# Designing a minibinder for a DUF551 domain-containing protein

This site on a DUF551 domain-containing protein from Gammaproteobacteria mixes exposed aromatic and aliphatic side chains with acidic ones, across strands, loops and the C-terminal tail. A binder has to cover the nonpolar surface without stranding nearby carboxylates or backbone groups that would otherwise bond to water.

Target sequence: MTTPETIQDIEIYAKNLKLADIRSWLESCFTSVETAQSGKVVHDLILDGNIPLMIVENAVGKAWTSIWFKSPHTPWSDDRECARSLQSFAGCRVRANAAPWSDGEDMDEWWQVTESGEESTVSWPNAG

Starting binder, 82 residues: DEEEEIEEEYIEAYKIRIVERAEYYIEELKKLGDPDYDGFIALLKIYSNEIKESDDPEFIYQIYRKIHAAIRKVKSMGAANR

The binder initially met the site mainly through helices 1 and 3. All structures and outcomes here were computed, and none was measured experimentally. Each round applied swaps to the current lead, at first the starting design, and was judged against it.

## Round 1: Y10E/R17M/L29G/L32Q

Y10E/R17M/L29G/L32Q was predicted to impair binding severely. In helix 1, Y10 had rested against target N58, G61 and K62, a loop that glutamate only grazed. M17 touched target V56 but could not replace arginine's hydrogen bonds to target Y13 and the A59 backbone. G29 lost target I7, position 32 stayed unengaged, and the pose shifted.

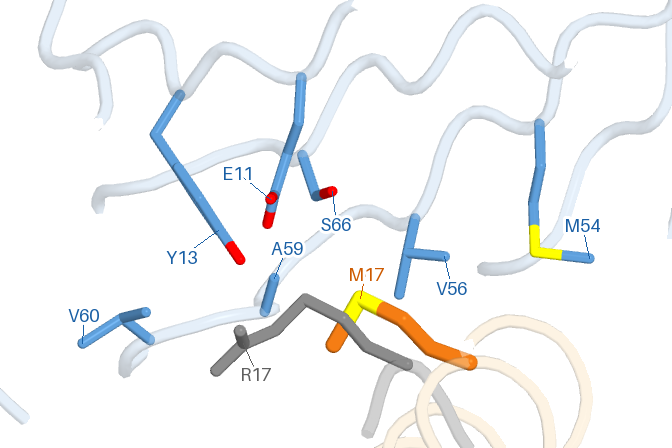
R17M near target Y13, V56 and A59, with the old side chain gray, the new one orange and target residues blue. These views use one predicted model apiece and draw its polar contacts as dashes; the text follows the consensus of the predictions, so the two can differ.

## Round 2: Y14Q/Y24H/L32A/Y64L

With Y14Q/Y24H/L32A/Y64L, predicted affinity fell sharply. Binder Y14 and Y64 had hydrogen-bonded to the backbone of the target's tail, at N126 and at A127 and G128 respectively, and neither replacement did so. H24 kept target W68 and K70 but lost D9, while A32 made no lasting contact. A loosened hold on the tail may explain why the binder moved.

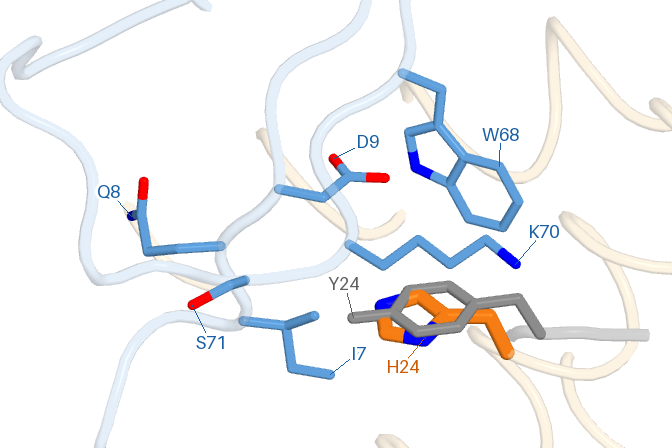
Y24H beside target D9, W68 and K70.

## Round 3: E20P/Y64K/R65M/K75R

E20P/Y64K/R65M/K75R was less likely to bind, by the model. In a shifted pose, position 20 traded target M54 for W68, and proline may have strained helix 1. On helix 3, K64 only brushed the tail, and M65 gave up arginine's salt bridge to target D108 and hydrogen bond to the P125 backbone. R75 kept the bridge to target D9 and added one to D79.

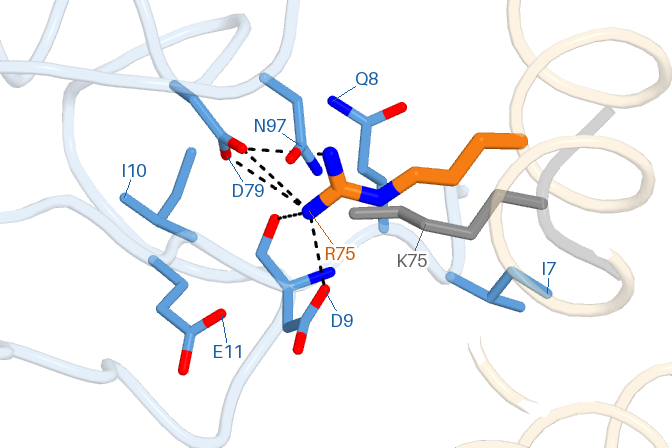
K75R with target Q8, D9 and D79.

## Round 4: R17H/Y64R/R72F/G78Q

R17H/Y64R/R72F/G78Q was predicted to improve binding and became the current lead. H17 kept a hydrogen bond to target Y13, exchanged the A59 backbone bond for one to E11, and reached V56. R64 retained tyrosine's bond to the target A127 backbone. F72 gave up a salt bridge with target E105 to lie against W101, E105 and M107. Q78 touched target T6 and bonded to the I7 backbone, where glycine had offered nothing. Added nonpolar contact and the new hydrogen bonds plausibly helped, though no swap was isolated.

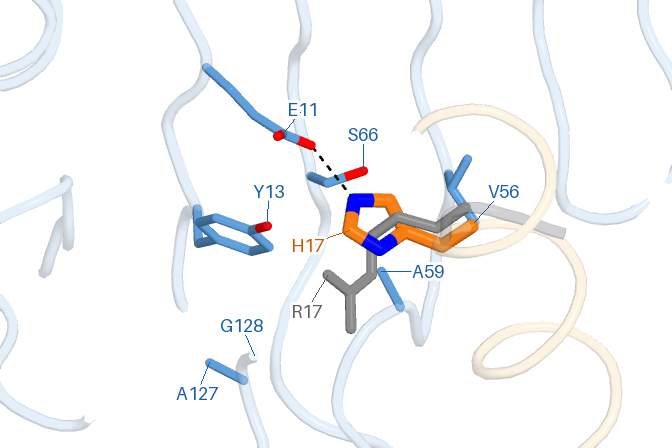
R17H among target E11, Y13, V56 and A59.

## Round 5: E4H/Y10E/Y61H/R82W

E4H/Y10E/Y61H/R82W was computed to be strongly unfavorable. H4, in the binder's opening loop, lost a backbone hydrogen bond to target N126. E10 kept target K62 but let go of N58 and G61, suggesting that a ring covers this loop better than a carboxylate. H61 settled against target N126 and the terminal W82 found T3 and T6, without rescuing the variant.

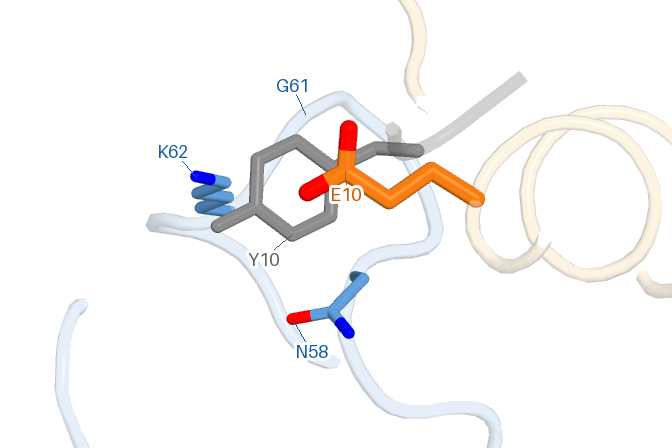
Y10E at target N58, G61 and K62.

## Round 6: Y10W/Y24D/Y25E/A69Y

Y10W/Y24D/Y25E/A69Y was far inferior by the score. The model could not place this binder reliably, so its contacts were unknown. Y24 and Y25 had both contacted target I7 and D9, and acids there would probably sacrifice packing and repel D9. W10 and Y69 also added bulk where the lead had met the target's G61 loop and M107.

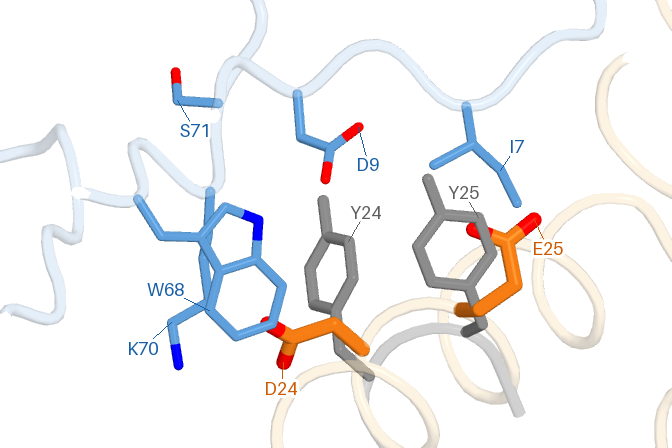
Y24D/Y25E laid onto the earlier design's pose, near target I7, D9, W68 and K70.

## Round 7: E3V/E28D/R65W/F72H

Predicted affinity dropped steeply with E3V/E28D/R65W/F72H. V3 lost target P125, and the shorter D28 scarcely reached I7. W65 could not reproduce arginine's salt bridge to target D108 and also lost the P125 backbone bond. H72 only skimmed target M107, where the more hydrophobic phenylalanine had sat firmly. The pose changed too.

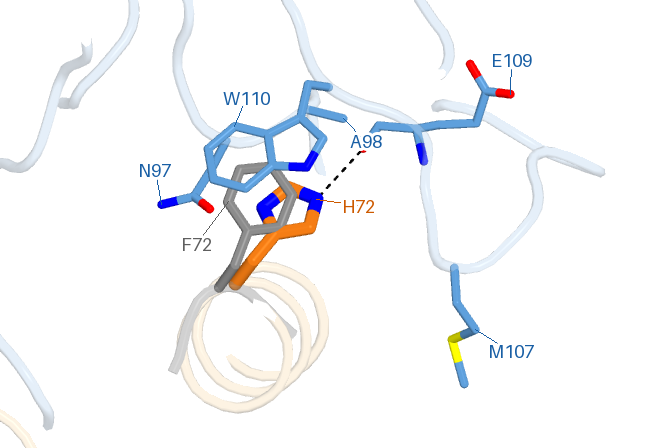
F72H near target N97, A98 and M107, with the old binder laid onto the new pose.

## Round 8: R21K/A79R

R21K/A79R was more likely to bind, by the model, and took over as the current lead. K21 preserved arginine's salt bridge to target E11 and contact with W68, and also lay against E11. Position 79, late in helix 3, moved from target W101 to A99. Elsewhere, binder E2 gained a salt bridge to target K15 and H17 reached S66, while H17's bond to target Y13 and F72's contact with W101 lapsed. These mixed changes did not clearly explain the gain.

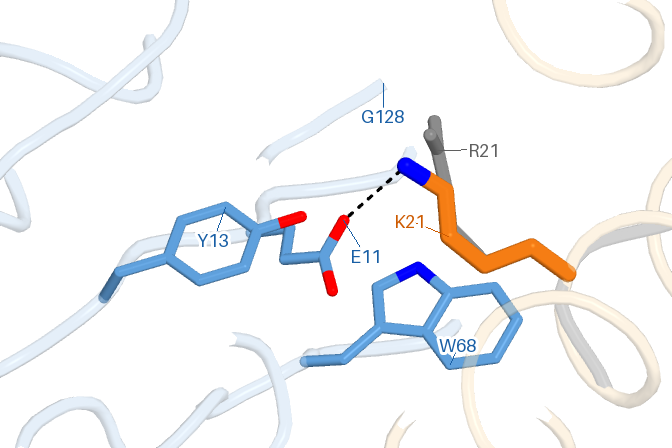
R21K with target E11, Y13 and W68.

## Round 9: L32Q/K75Y

L32Q/K75Y was predicted to weaken binding greatly. In the current lead, L32 lay against target E5 and I7, and glutamine replaced that packing with a hydrogen bond to the E5 backbone. Y75 reduced the salt bridge with target D9 to a hydrogen bond. The variant thus gave up both nonpolar cover and charge pairing along the target's N-terminal loop.

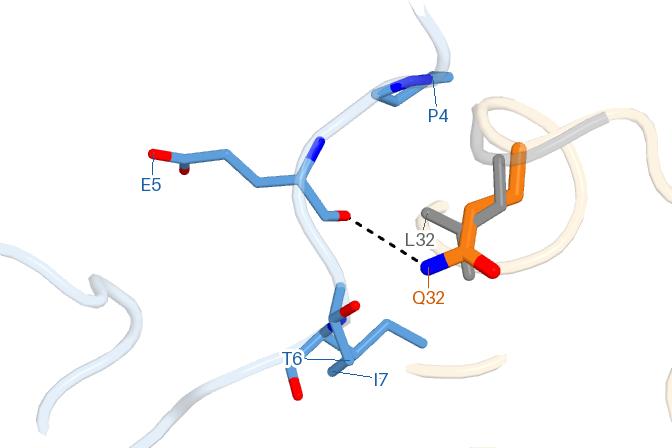
L32Q beside target E5, T6 and I7.

## Round 10: E20S/K75Y

The pair E20S/K75Y was computed to be unfavorable. S20 still touched target M54, as glutamate had. Y75 hydrogen-bonded to target D9 and reached W101, but a neutral hydroxyl was probably a poorer partner for the carboxylate than lysine's charge. Binder H68 also lost target W110.

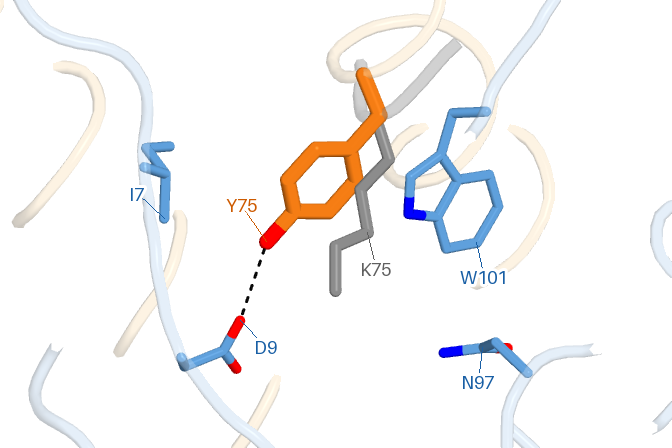
K75Y with target D9 and W101.

## Round 11: E4F/A13L/K21Q/R64Q

By the model, E4F/A13L/K21Q/R64Q was much less likely to bind. F4 and Q64 lost hydrogen bonds to the target's tail at N126 and A127. L13 met target V41 instead of alanine's partner, N58. Q21 stayed on target W68 but held E11 through a hydrogen bond rather than a salt bridge. The binder shifted, pulling its I6 off target V60 and G61.

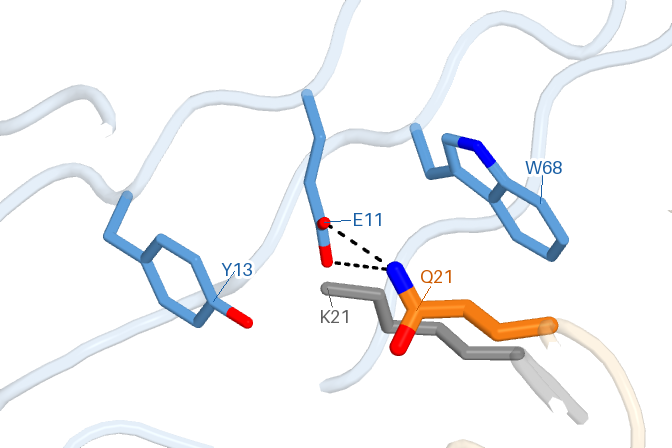
K21Q near target E11, Y13 and W68.

## Round 12: I6E/H68K

I6E/H68K led to a large decrease in predicted affinity. Binder I6 had covered target V60, G61 and N126, whereas glutamate found no stable partner. K68 kept histidine's bond to the target M107 backbone, added one to A127 and formed a salt bridge with D108, but lost W110. The polar gains apparently did not offset the lost packing.

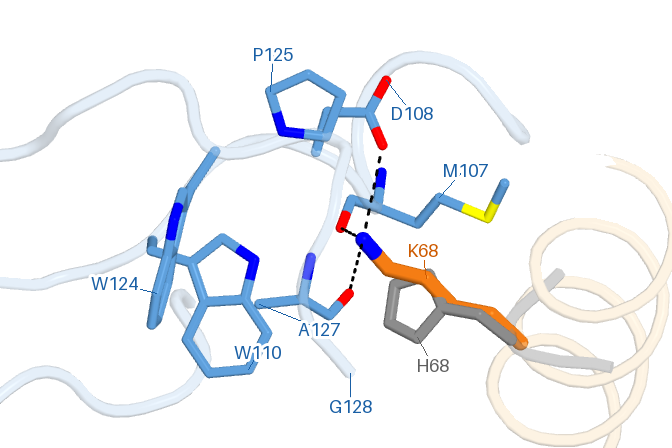
H68K among target M107, D108, W110 and A127.

## Round 13: E5P/A13V/E20D/Y25F

The score placed E5P/A13V/E20D/Y25F far below the current lead. P5 lost a faint contact with target N126, and V13 left N58 for V41. D20 kept target M54 and paired with K70, but came close to the like charge of D44. F25 still met target I7, yet lacked the hydroxyl that had bonded to D9.

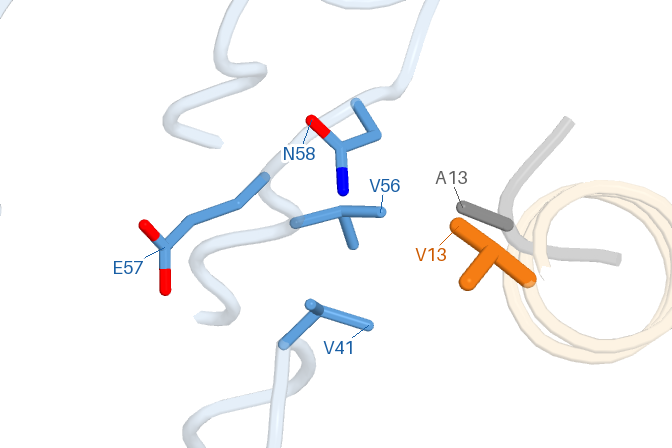
A13V near target V41 and N58.

## Round 14: E20D/Y24W/R64E/F72Y

E20D/Y24W/R64E/F72Y was expected to impair binding heavily. D20 and W24 kept their predecessors' partners. E64 lost the bond to the target A127 backbone and may have been repelled by the chain-end carboxylate at G128. Y72 held target M107 but turned from G104, E105 and D106 toward W101 and S102, bonding to the latter's backbone.

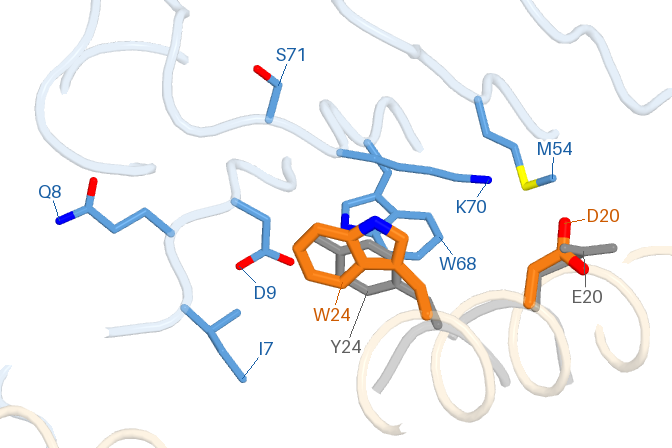
Y24W and E20D with target I7, D9, M54, W68 and K70.

## Round 15: K75Y/S76R

K75Y/S76R was inferior by the score. This time Y75 left target D9 altogether for A99 and P100, and binder Y25 lost its bond to D9 as well, probably leaving that acid poorly satisfied. R76, replacing an unengaged serine, only grazed target E105.

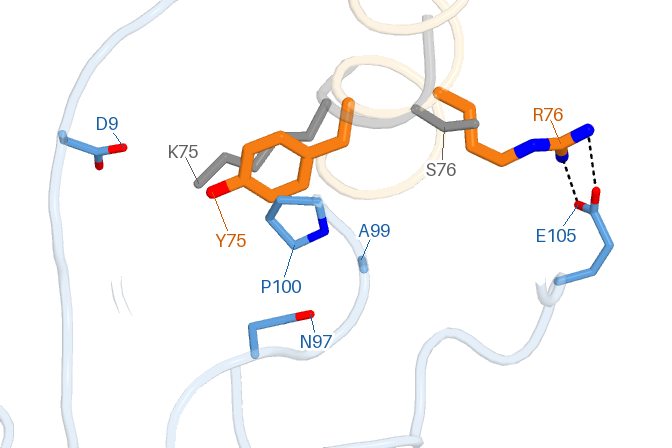
K75Y/S76R near target D9, A99, P100 and E105.

## Round 16: A13I/K75Y

A13I/K75Y was computed to be highly unfavorable. I13 kept target N58 and added V41, while Y75 again offered D9 a hydrogen bond in place of a salt bridge. Binder Y24 lost target I7, and F72 lost D106. Lost charge pairing may have contributed, but these modest changes did not account for the size of the drop.

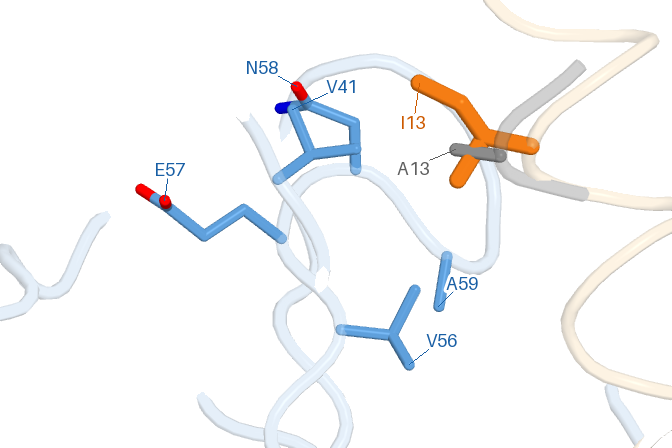
A13I beside target V41 and N58.

## Round 17: A13I/H68K

Predicted affinity decreased with A13I/H68K. I13 again touched target V41 and N58. K68 bonded to the target M107 and A127 backbones but lost histidine's contact with W110, this time without bridging to D108. The ring may suit that tryptophan better, though the two swaps could not be separated.

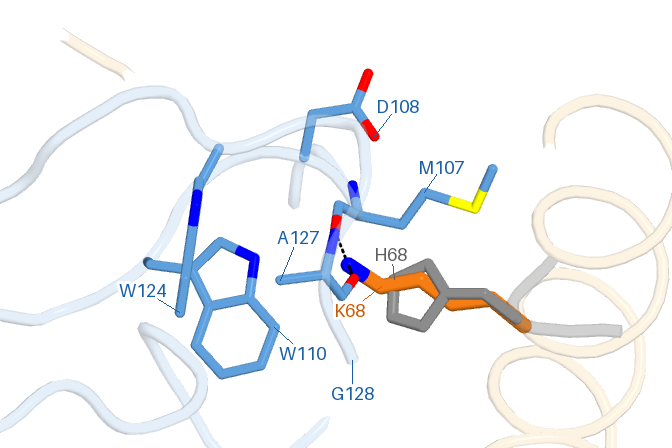
H68K with target M107, W110, A127 and G128.

## The final design

The best design came from round 8 and carried R17H/R21K/Y64R/R72F/G78Q/A79R. It was far more likely to bind than the start, by the model, and its interface was predicted with confidence.

Final sequence: DEEEEIEEEYIEAYKIHIVEKAEYYIEELKKLGDPDYDGFIALLKIYSNEIKESDDPEFIYQIRRKIHAAIFKVKSMQRANR

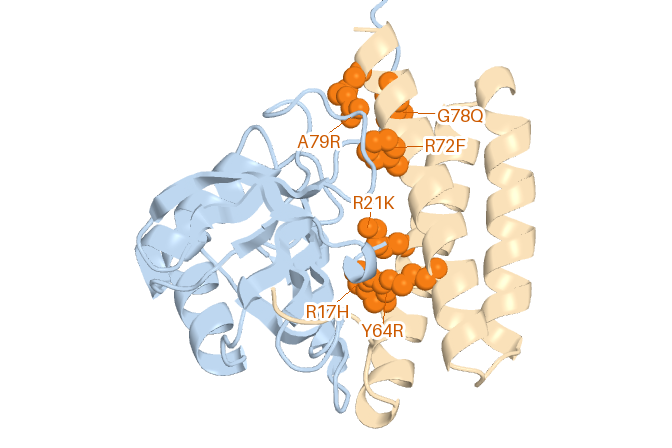
The final complex, with the target pale blue, the binder pale orange and side chains that differ from the start as orange spheres.

## What the predictions favor

Every round changed several residues, so these preferences are inferences. On the binder's opening loop and helix 1, the predictions favored nonpolar cover: I6 and Y10 over the target's N58 to K62 loop, and Y24, Y25, L29 and L32 around target I7. Compact H17 supplied both packing and hydrogen bonds on the target's strands.

The target's acids were best met by positive charges, with binder K21 at E11, R65 at D108 and K75 at D9. Its tail called for hydrogen bonds to the backbone, supplied by binder Y14, R64 and R65. Binder H68 and F72 placed rings against target M107, with H68 also reaching W110, while Q78 bonded to the target I7 backbone.

The predictions argued against acids at binder positions 6, 10, 24, 25 and 64, larger aliphatic residues at 13, lysine at 68 and tyrosine at 75. Every variant carrying one of these fell behind its lead, even when it gained new contacts.